The target is a kinase from Priestia.

Target sequence: MSGGKKEKKTKNFKEYTVIGKGRDGVVYHLMPDRCVKVFFKKETQRKELKAIQIGQSSSIIPRLYDYGADYIVMEYIKGISLAKYLKKNRHMTKSLVIKIMNLLDELRSLNFSRQDTELRHVLINEEGNLKIIDHKRAFTSNRSIPIKLLTELKELKLSKDFLAYVREIRPSVYEKWKEYG

Starting binder, a minibinder of 74 residues: MSVKVADLMLEVGDKMEKAKPKNFEEFKKALEEVAKELLKTPEFKNLTPEERKEFFELLERTRKNRKRYYKIQQ

This is the structural model for those sequences.
Amino acid sequence: MSGGKKEKKTKNFKEYTVIGKGRDGVVYHLMPDRCVKVFFKKETQRKELKAIQIGQSSSIIPRLYDYGADYIVMEYIKGISLAKYLKKNRHMTKSLVIKIMNLLDELRSLNFSRQDTELRHVLINEEGNLKIIDHKRAFTSNRSIPIKLLTELKELKLSKDFLAYVREIRPSVYEKWKEYG
Amino acid sequence: MSVKVADLMLEVGDKMEKAKPKNFEEFKKALEEVAKELLKTPEFKNLTPEERKEFFELLERTRKNRKRYYKIQQ
């Protein structure tokens, strides 16, 4: 019992406030700047933990504080998701497009999947900077095209504005993405 | 964070990145100038009292977080 410390950590996080539930687990609020994601499957925890550990060099990835066999304690990023922001503020600016492209560049430099980027996982934090969560699929694709992001922008009727700015900023990237908008 | 406050904070983040302050004193001065500029905008003036309070609280938290950041860097 005493030799397996991580296997002995109990799931007493249930006394904490739930801040999210999803297919992979439940997120509890531990402290003003910390949360814990408790995973239904240890394999998913291992995938996300690996990504978060590798990503610690990048400011877009939550700070890692602790982990166990089925949980990860990480930075609680206060703010609003890009999905919620864009659904209510149906407006695309060049500045926001630059921020999104910079986030995708950081994912590329970490060798993280970009095709799995979802608007609900990109957060505008309290300083006005973009952060991204949910990294269980970080290593499933090397494609640079953010297919899910572009699809979601199309559903919001923002993809044409987005791609117009992409064309202005990086024409070669626009040529690769334009058929998906 | 409310959507209207998020819109203003996105502008704060952009302007601070462009200012590229090298230390906390430059950061503090730049943040104060950005705040003054934004207070004059319709976006700020359209905020409710509760949203204005939220905006000022976020600016103060930003200042405090960056004070610690630059202290560690030095």
């Amino acid at each position: 019992m005493s030799g397996g410390k991580k296997e002995k950590k109990t799931k007493n996080f249930k006394e904490y406030t739930v801040i999210g539930k999803g297919r992979d687990g439940v997120v509890y609020h531990l402290m003003p700047d910390r949360c814990v994601k408790v995973f239904f499957k240890k394999e998913t925890q291992r995938k996300e933990l690996k990504a978060i550990q590798i990503g610690q060099s990048s400011s877009i990835i939550p700070r890692l504080y602790d982990y166990g066999a089925d949980y990860i304690v990480m930075e609680y990023i206060k703010g609003i998701s890009l999905a919620k922001y864009l659904k209510k503020n149906r407006h695309m600016t060049k500045s926001l497009v630059i921020k999104i492209m910079n986030l995708l560049d950081e994912l590329r430099s970490l060798n993280f999947s970009r095709q799995d980027t979802e608007l609900r996982h990109v957060l505008i934090n309290e300083e006005g900077n973009l952060k991204i969560i949910d990294h269980k699929r970080a290593f499933t694709s090397n494609r640079s095209i953010p297919i899910k992001l572009l699809t979601e922008l199309k559903e919001l009727k923002l993809s044409k504005d987005f791609l117009a700015y992409v064309r202005e900023i990086r024409p070669s990237v626009y040529e690769k993405w334009k058929e998906y908008g | 964070m409310s959507v209207k406050v998020a819109d203003l904070m996105l502008e704060v983040g952009d302007k601070m990145e462009k200012a590229k302050p090298k230390n906390f004193e430059e950061f503090k001065k730049a943040l104060e100038e950005v705040a003054k500029e934004l207070l004059k905008t319709p976006e700020f003036k359209n905020l409710t009292p509760e949203e204005r309070k939220e905006f000022f609280e976020l600016l103060e938290r930003t200042r405090k977080n960056r004070k610690r950041y630059y202290k560690i860097q030095q």

All structures and binding outcomes described here come from calculations of interface quality, and none has been checked by experiment.

Trial 1 makes the edit Leu58Phe, and predicted binding is much weaker. In the starting design, which is the first incumbent, Leu58 sits on the binder's fourth helix and rests against Glu126, in a loop of the target. With phenylalanine there, the calculation cannot place the binder reliably, so there are no new contacts to inspect. One plausible inference is that a large, rigid ring does not fit beside this loop.

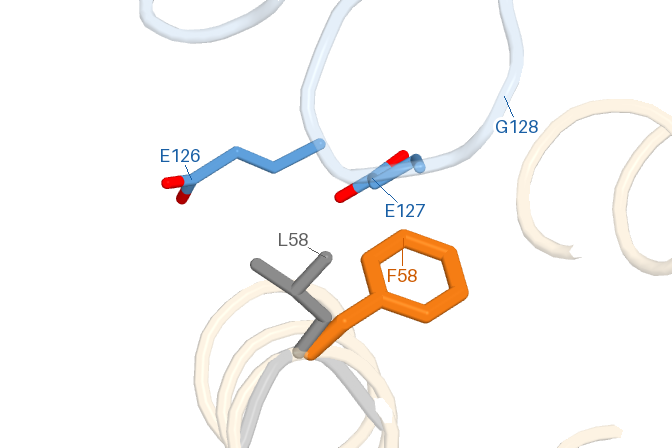
Leu58Phe is overlaid on the incumbent's pose near target Glu126, Glu127 and Gly128, with the old side chain in gray, the new one in orange and the target's residues in blue. Each close-up shows one of several predicted models, with close polar atoms joined by dashes; the text goes by what most predictions agree on, which may be fewer bonds.

Trial 2 tries Arg66His, which the calculation strongly disfavors. The binder's Arg66, further along the fourth helix, forms a salt bridge with target Glu127. The variant has no dependable binding position. Histidine is shorter than arginine and mostly uncharged at neutral pH, so it probably cannot maintain that pairing.

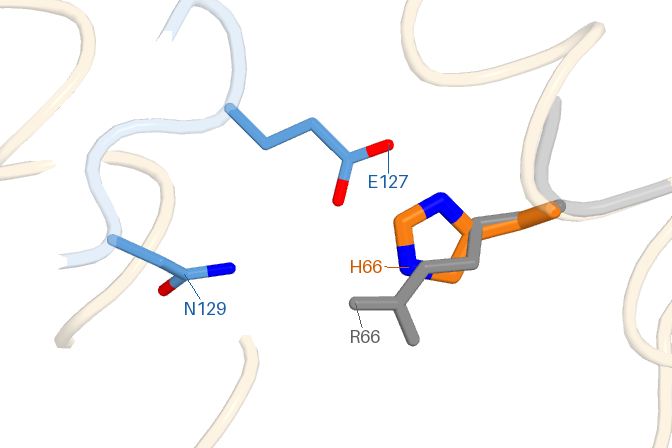
Arg66His is shown on the incumbent's pose beside target Glu127 and Asn129.

Trial 3 combines Ala6Arg/Glu17Lys/Leu58Arg, and predicted binding falls sharply. On the binder's first helix, Ala6 lies against target Tyr85, while Glu17 has no lasting contact with the target. Leu58 again gives up its place against Glu126. The variant's placement is uncertain, and the loss cannot be assigned to any one edit. Arginine may be too bulky at position 6 or 58, or the added positive charge may be poorly placed.

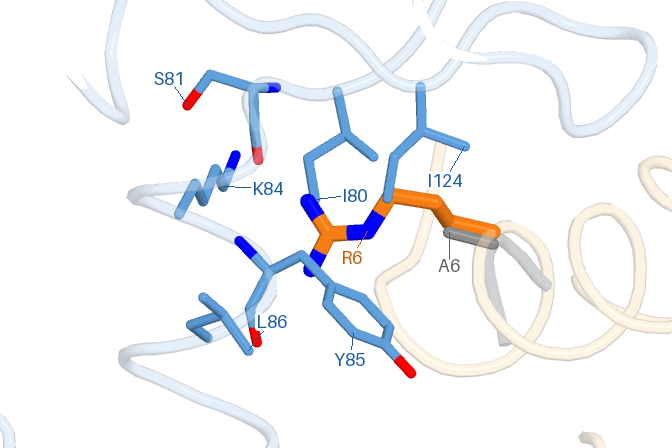
Ala6Arg is overlaid on the incumbent's pose among target Ile80, Lys84, Tyr85 and Ile124.

Trial 4 introduces Leu10Glu/Asp14Ser/Glu17Thr, and predicted binding is about the same. The contacts, however, are entirely different. In the incumbent, Leu10 on the first helix nestles among target Tyr85, Leu96, Lys99 and Ile124, and Asp14 grazes Ser95 and Lys99.

The variant is modelled on another part of the kinase. There Glu10 forms a salt bridge with target Arg114 and touches Val173, but also sits near the like charge of Asp105. Ser14 brushes Ser144 and Lys176, while Thr17 hydrogen-bonds to the backbone of Asn142 and leans on Arg143. Because the binder has moved, the tie is no evidence that the original site accepts glutamate at position 10. The starting design remains the incumbent.

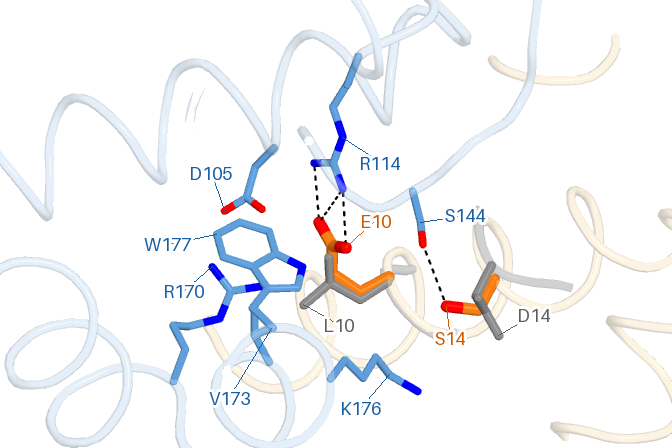
Leu10Glu and Asp14Ser are shown with the old binder laid onto the variant's pose, near target Asp105, Arg114, Ser144, Val173 and Lys176.

Trial 5 tests Arg66Ala, and predicted binding is weaker. Alanine has neither the reach nor the charge for the salt bridge to target Glu127, and the binder's position becomes uncertain. Since a small side chain is unlikely to clash, the result suggests that arginine itself contributes something useful.

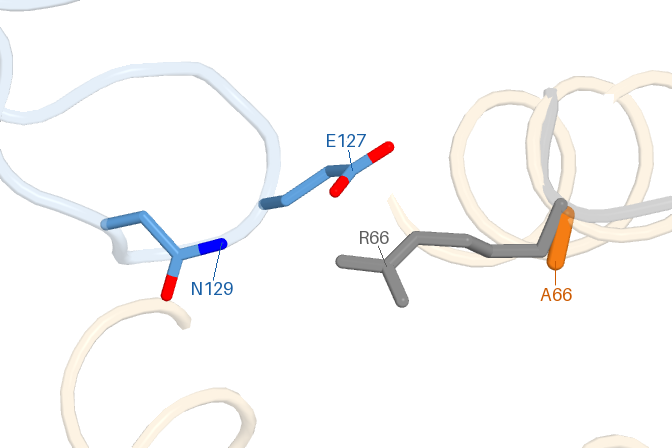
Arg66Ala is overlaid on the incumbent's pose next to target Glu127 and Asn129.

In trial 6 the edit is Leu58Asp, which is disfavored by the calculation. The leucine that rested against target Glu126 becomes a carboxylate, and no reliable arrangement of the complex emerges. Repulsion from Glu126 and neighboring Glu127 is a reasonable guess at the cause. Alongside the phenylalanine result, this suggests that both size and charge matter at position 58.

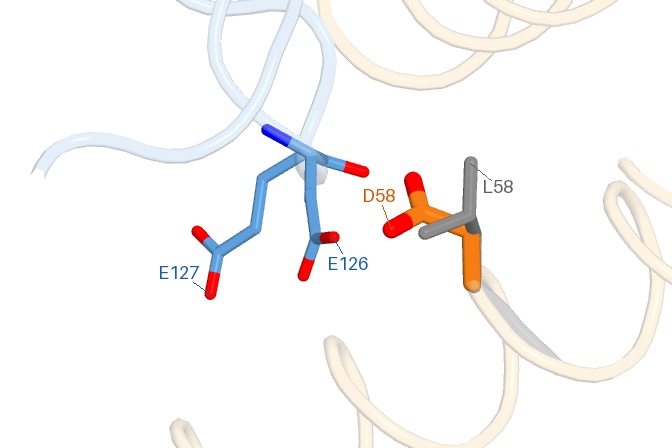
Leu58Asp appears on the incumbent's pose with target Glu126 and Glu127.

Trial 7 makes Val3Met, leaving predicted binding essentially unchanged. Val3, near the start of the first helix, contacts target Tyr85, Lys88 and Asn89. Methionine keeps Tyr85 and Lys88 but reaches Ile80 in place of Asn89. Elsewhere, the binder's Asp7 gains a hydrogen bond to Asn89, and its Met1 loses touch with Ile124. These exchanges appear to cancel, and the edit is not carried forward.

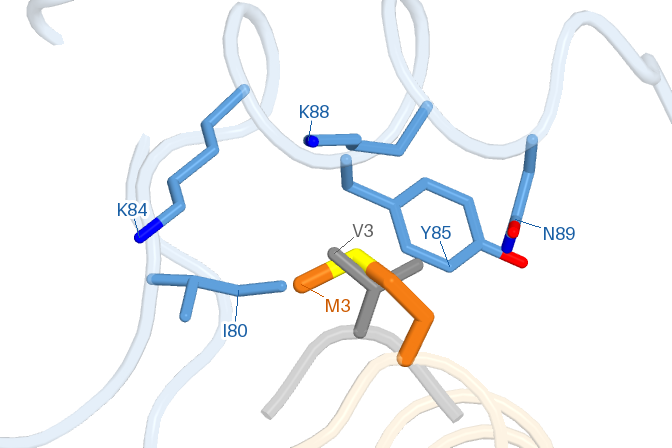
Val3Met is shown among target Ile80, Lys84, Tyr85, Lys88 and Asn89.

Trial 8 tries Arg66Phe, and predicted binding is far weaker. Phenylalanine cannot make arginine's salt bridge to target Glu127, and the calculation fails to settle on a binding position. Histidine, alanine and now phenylalanine all fall short, which points to a need for positive charge with a long reach.

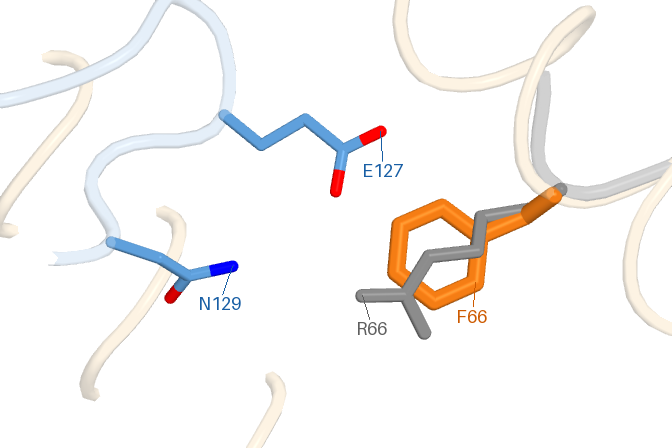
Arg66Phe is overlaid on the incumbent's pose near target Glu127 and Asn129.

Trial 9 makes Thr62Val, and predicted binding is much stronger. Thr62 on the fourth helix lies against target Glu127, and valine does the same. The two side chains have nearly the same shape, with a methyl group replacing the hydroxyl.

The new contacts appear elsewhere. The binder's Gly13 forms a backbone-to-backbone hydrogen bond with Glu127, Asp14 forms a salt bridge with target Lys99, and Arg66 now also lies along Glu127. Valine may suit the nonpolar stem of the glutamate, or may steady the binder's helices so that both sit better on the target. Thr62Val is kept in the new incumbent.

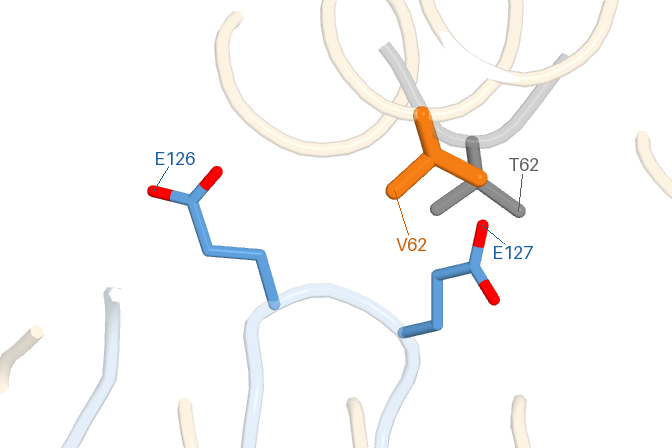
Thr62Val is shown beside target Glu126 and Glu127.

Trial 10 adds Asn65Arg, and the calculation favors it. Asn65, on the fourth helix, only skims target Asp33. The longer, positively charged arginine forms salt bridges with both Asp33 and Glu126. It also comes near the like charge of target Lys78, and the backbone hydrogen bond from the binder's Gly13 to Glu127 disappears. The new charge pairing seems to outweigh those costs, and the incumbent now carries Thr62Val/Asn65Arg.

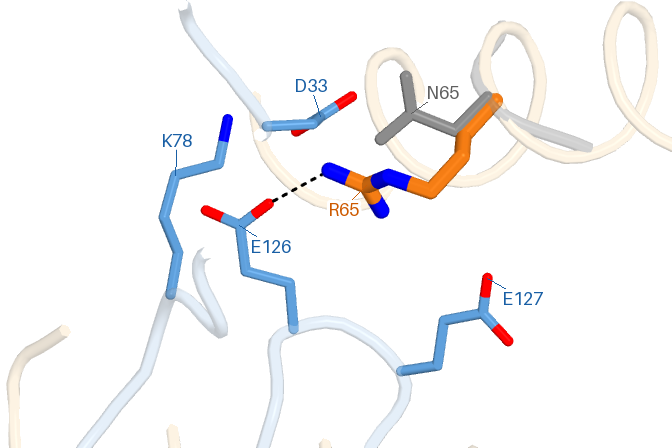
Asn65Arg is shown with target Asp33, Lys78, Glu126 and Glu127.

Trial 11 returns to Arg66Phe, this time on the new incumbent, and predicted binding is weaker. The complex remains well defined, so the change can be read directly: the ring lies against target Glu127, but the salt bridge is gone. The drop is smaller than in trial 8, perhaps because Val62 and Arg65 help hold the binder in place. Arg66 stays.

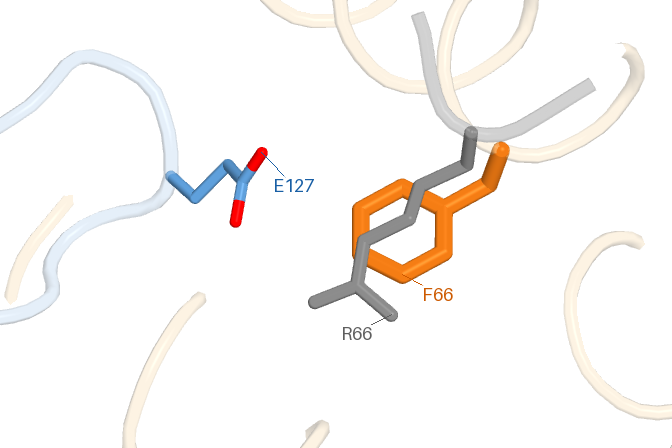
Arg66Phe is shown next to target Glu127.

Trial 12 tests Gly13Ser, with no real change in predicted binding. Gly13, on the first helix, makes only glancing contact with target Lys99, Glu127, Gly128 and Asn129. Serine hydrogen-bonds to Lys99, Asn129 and the backbone of Gly128, and also rests against Gly128. Meanwhile, the binder's Arg68 loses the salt bridge it makes with target Asp33 in the incumbent. That loss, or the cost of stripping water from polar groups, may offset the new hydrogen bonds. The incumbent keeps its glycine.

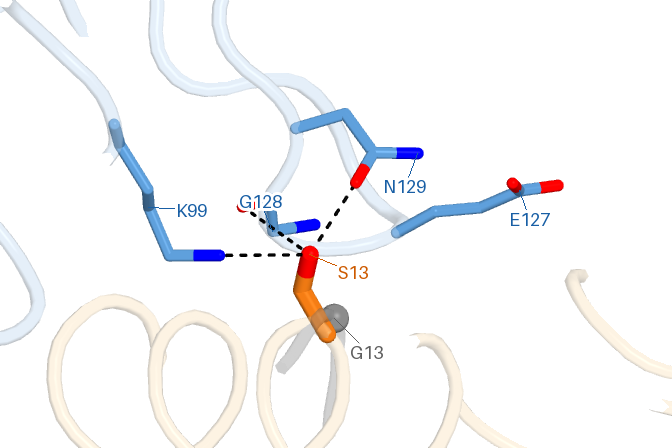
Gly13Ser is shown among target Lys99, Glu127, Gly128 and Asn129.

Trial 13 combines Asp7Ala/Lys28Asp/Leu58Thr, and predicted binding is stronger. In the incumbent, Asp7 hydrogen-bonds to target Tyr85 and Asn89 and rests on the tyrosine. Alanine retains only the nonpolar contact with Tyr85. Position 28, on the second helix, has no persistent contact with the target before or after. Thr58 lies against Glu126 as leucine did.

Around these edits, the binder's Met1 gains contact with Glu126 and Leu10 with Gly128, while Met9 loses Glu127 and Arg61 approaches the like charge of target Lys78. Smaller side chains at positions 7 and 58 may let the helices settle differently, but no edit was tested alone, so none can take the credit. All three pass into the incumbent.

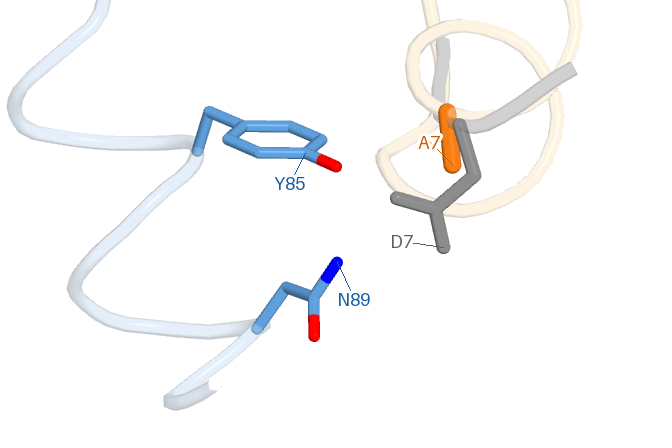
Asp7Ala is shown beside target Tyr85 and Asn89.

Trial 14 makes Leu10Phe, which the calculation disfavors. Leu10 occupies the patch formed by target Tyr85, Leu96, Lys99, Ile124 and Gly128. Phenylalanine touches all of these and reaches Leu130 as well, so the contacts alone do not explain the decline. The ring may fit the space less comfortably than leucine's branched side chain, and the edit is dropped.

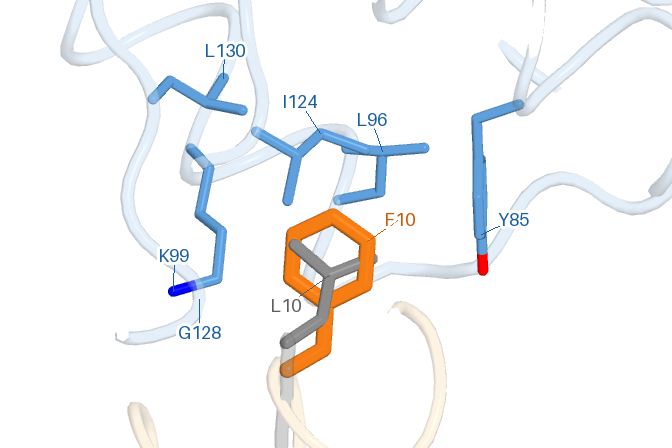
Leu10Phe is shown among target Tyr85, Leu96, Lys99, Ile124, Gly128 and Leu130.

With Leu10Lys in trial 15, predicted binding becomes much weaker. Leucine's seat in the same patch is given up, and the binder can no longer be placed with confidence. Lysine would bring a charge into largely nonpolar surroundings, close to the target's own Lys99, which probably accounts for the loss. This fits trial 4, where a variant carrying glutamate at this position left the site.

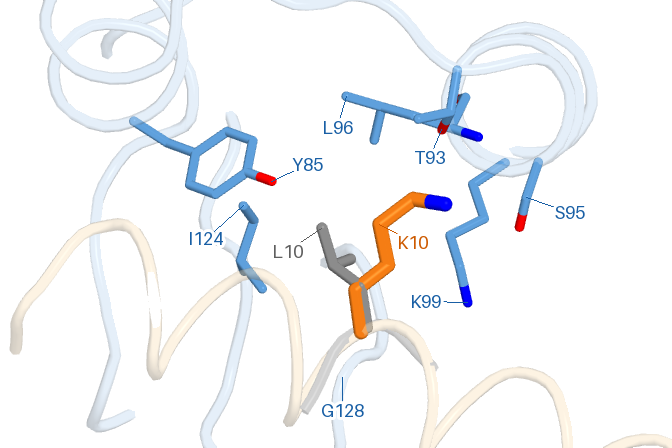
Leu10Lys is overlaid on the incumbent's pose among target Tyr85, Leu96, Lys99, Ile124 and Gly128.

Trial 16 tries Val3Pro, and predicted binding holds level. Valine contacts target Tyr85, Lys88 and Asn89, whereas proline contacts Ile80 and Lys88. Proline is often tolerated in the first turn of a helix, which may be why it does no evident harm here. The incumbent is retained.

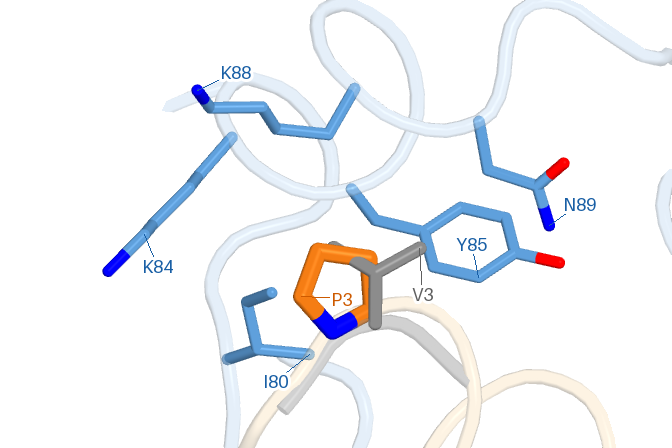
Val3Pro is shown with target Ile80, Lys84, Tyr85, Lys88 and Asn89.

The best design overall is the incumbent from trial 13, carrying Asp7Ala/Lys28Asp/Leu58Thr/Thr62Val/Asn65Arg. Its interface is modelled with confidence, and its predicted binding is much stronger than that of the starting design.

Final sequence: MSVKVAALMLEVGDKMEKAKPKNFEEFDKALEEVAKELLKTPEFKNLTPEERKEFFETLERVRKRRKRYYKIQQ

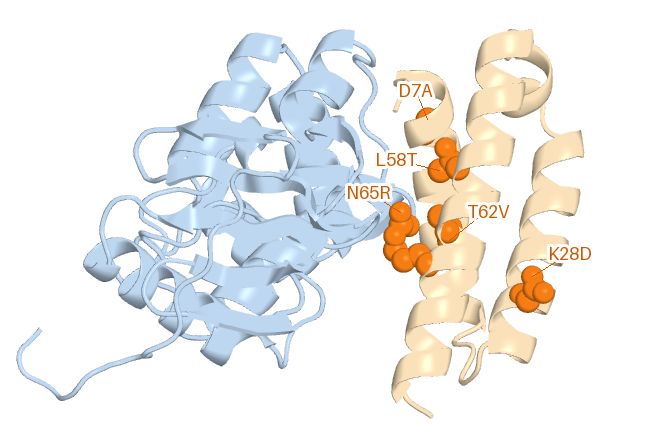
The whole final complex is shown with the target in pale blue, the binder in pale orange and the side chains that differ from the start as orange spheres.

Against this kinase, the predictions favor a binder that covers a nonpolar patch with one helix and meets an acidic region with another. On the first helix, they favor leucine at position 10, seated among target Tyr85, Leu96, Lys99 and Ile124, over phenylalanine or a charged residue. Ala6 and Ala7 lie against Tyr85, and Asp14 pairs with Lys99, although none of these was tested alone. Position 3 accepts valine, methionine or proline, and position 13 accepts glycine or serine.

On the fourth helix, the predictions favor arginine at position 65, facing target Asp33 and Glu126, and at position 66, facing Glu127. Arg61 and Arg68 add salt bridges to Glu126 and Asp33 in the final model. Directly against the Glu126 and Glu127 loop, compact uncharged side chains fare best: valine at position 62, and leucine or threonine at position 58, the threonine tested only with other edits. The changes to avoid are a ring or an acid at position 58, extra bulk or a charge at position 10, and giving up the salt bridge at position 66.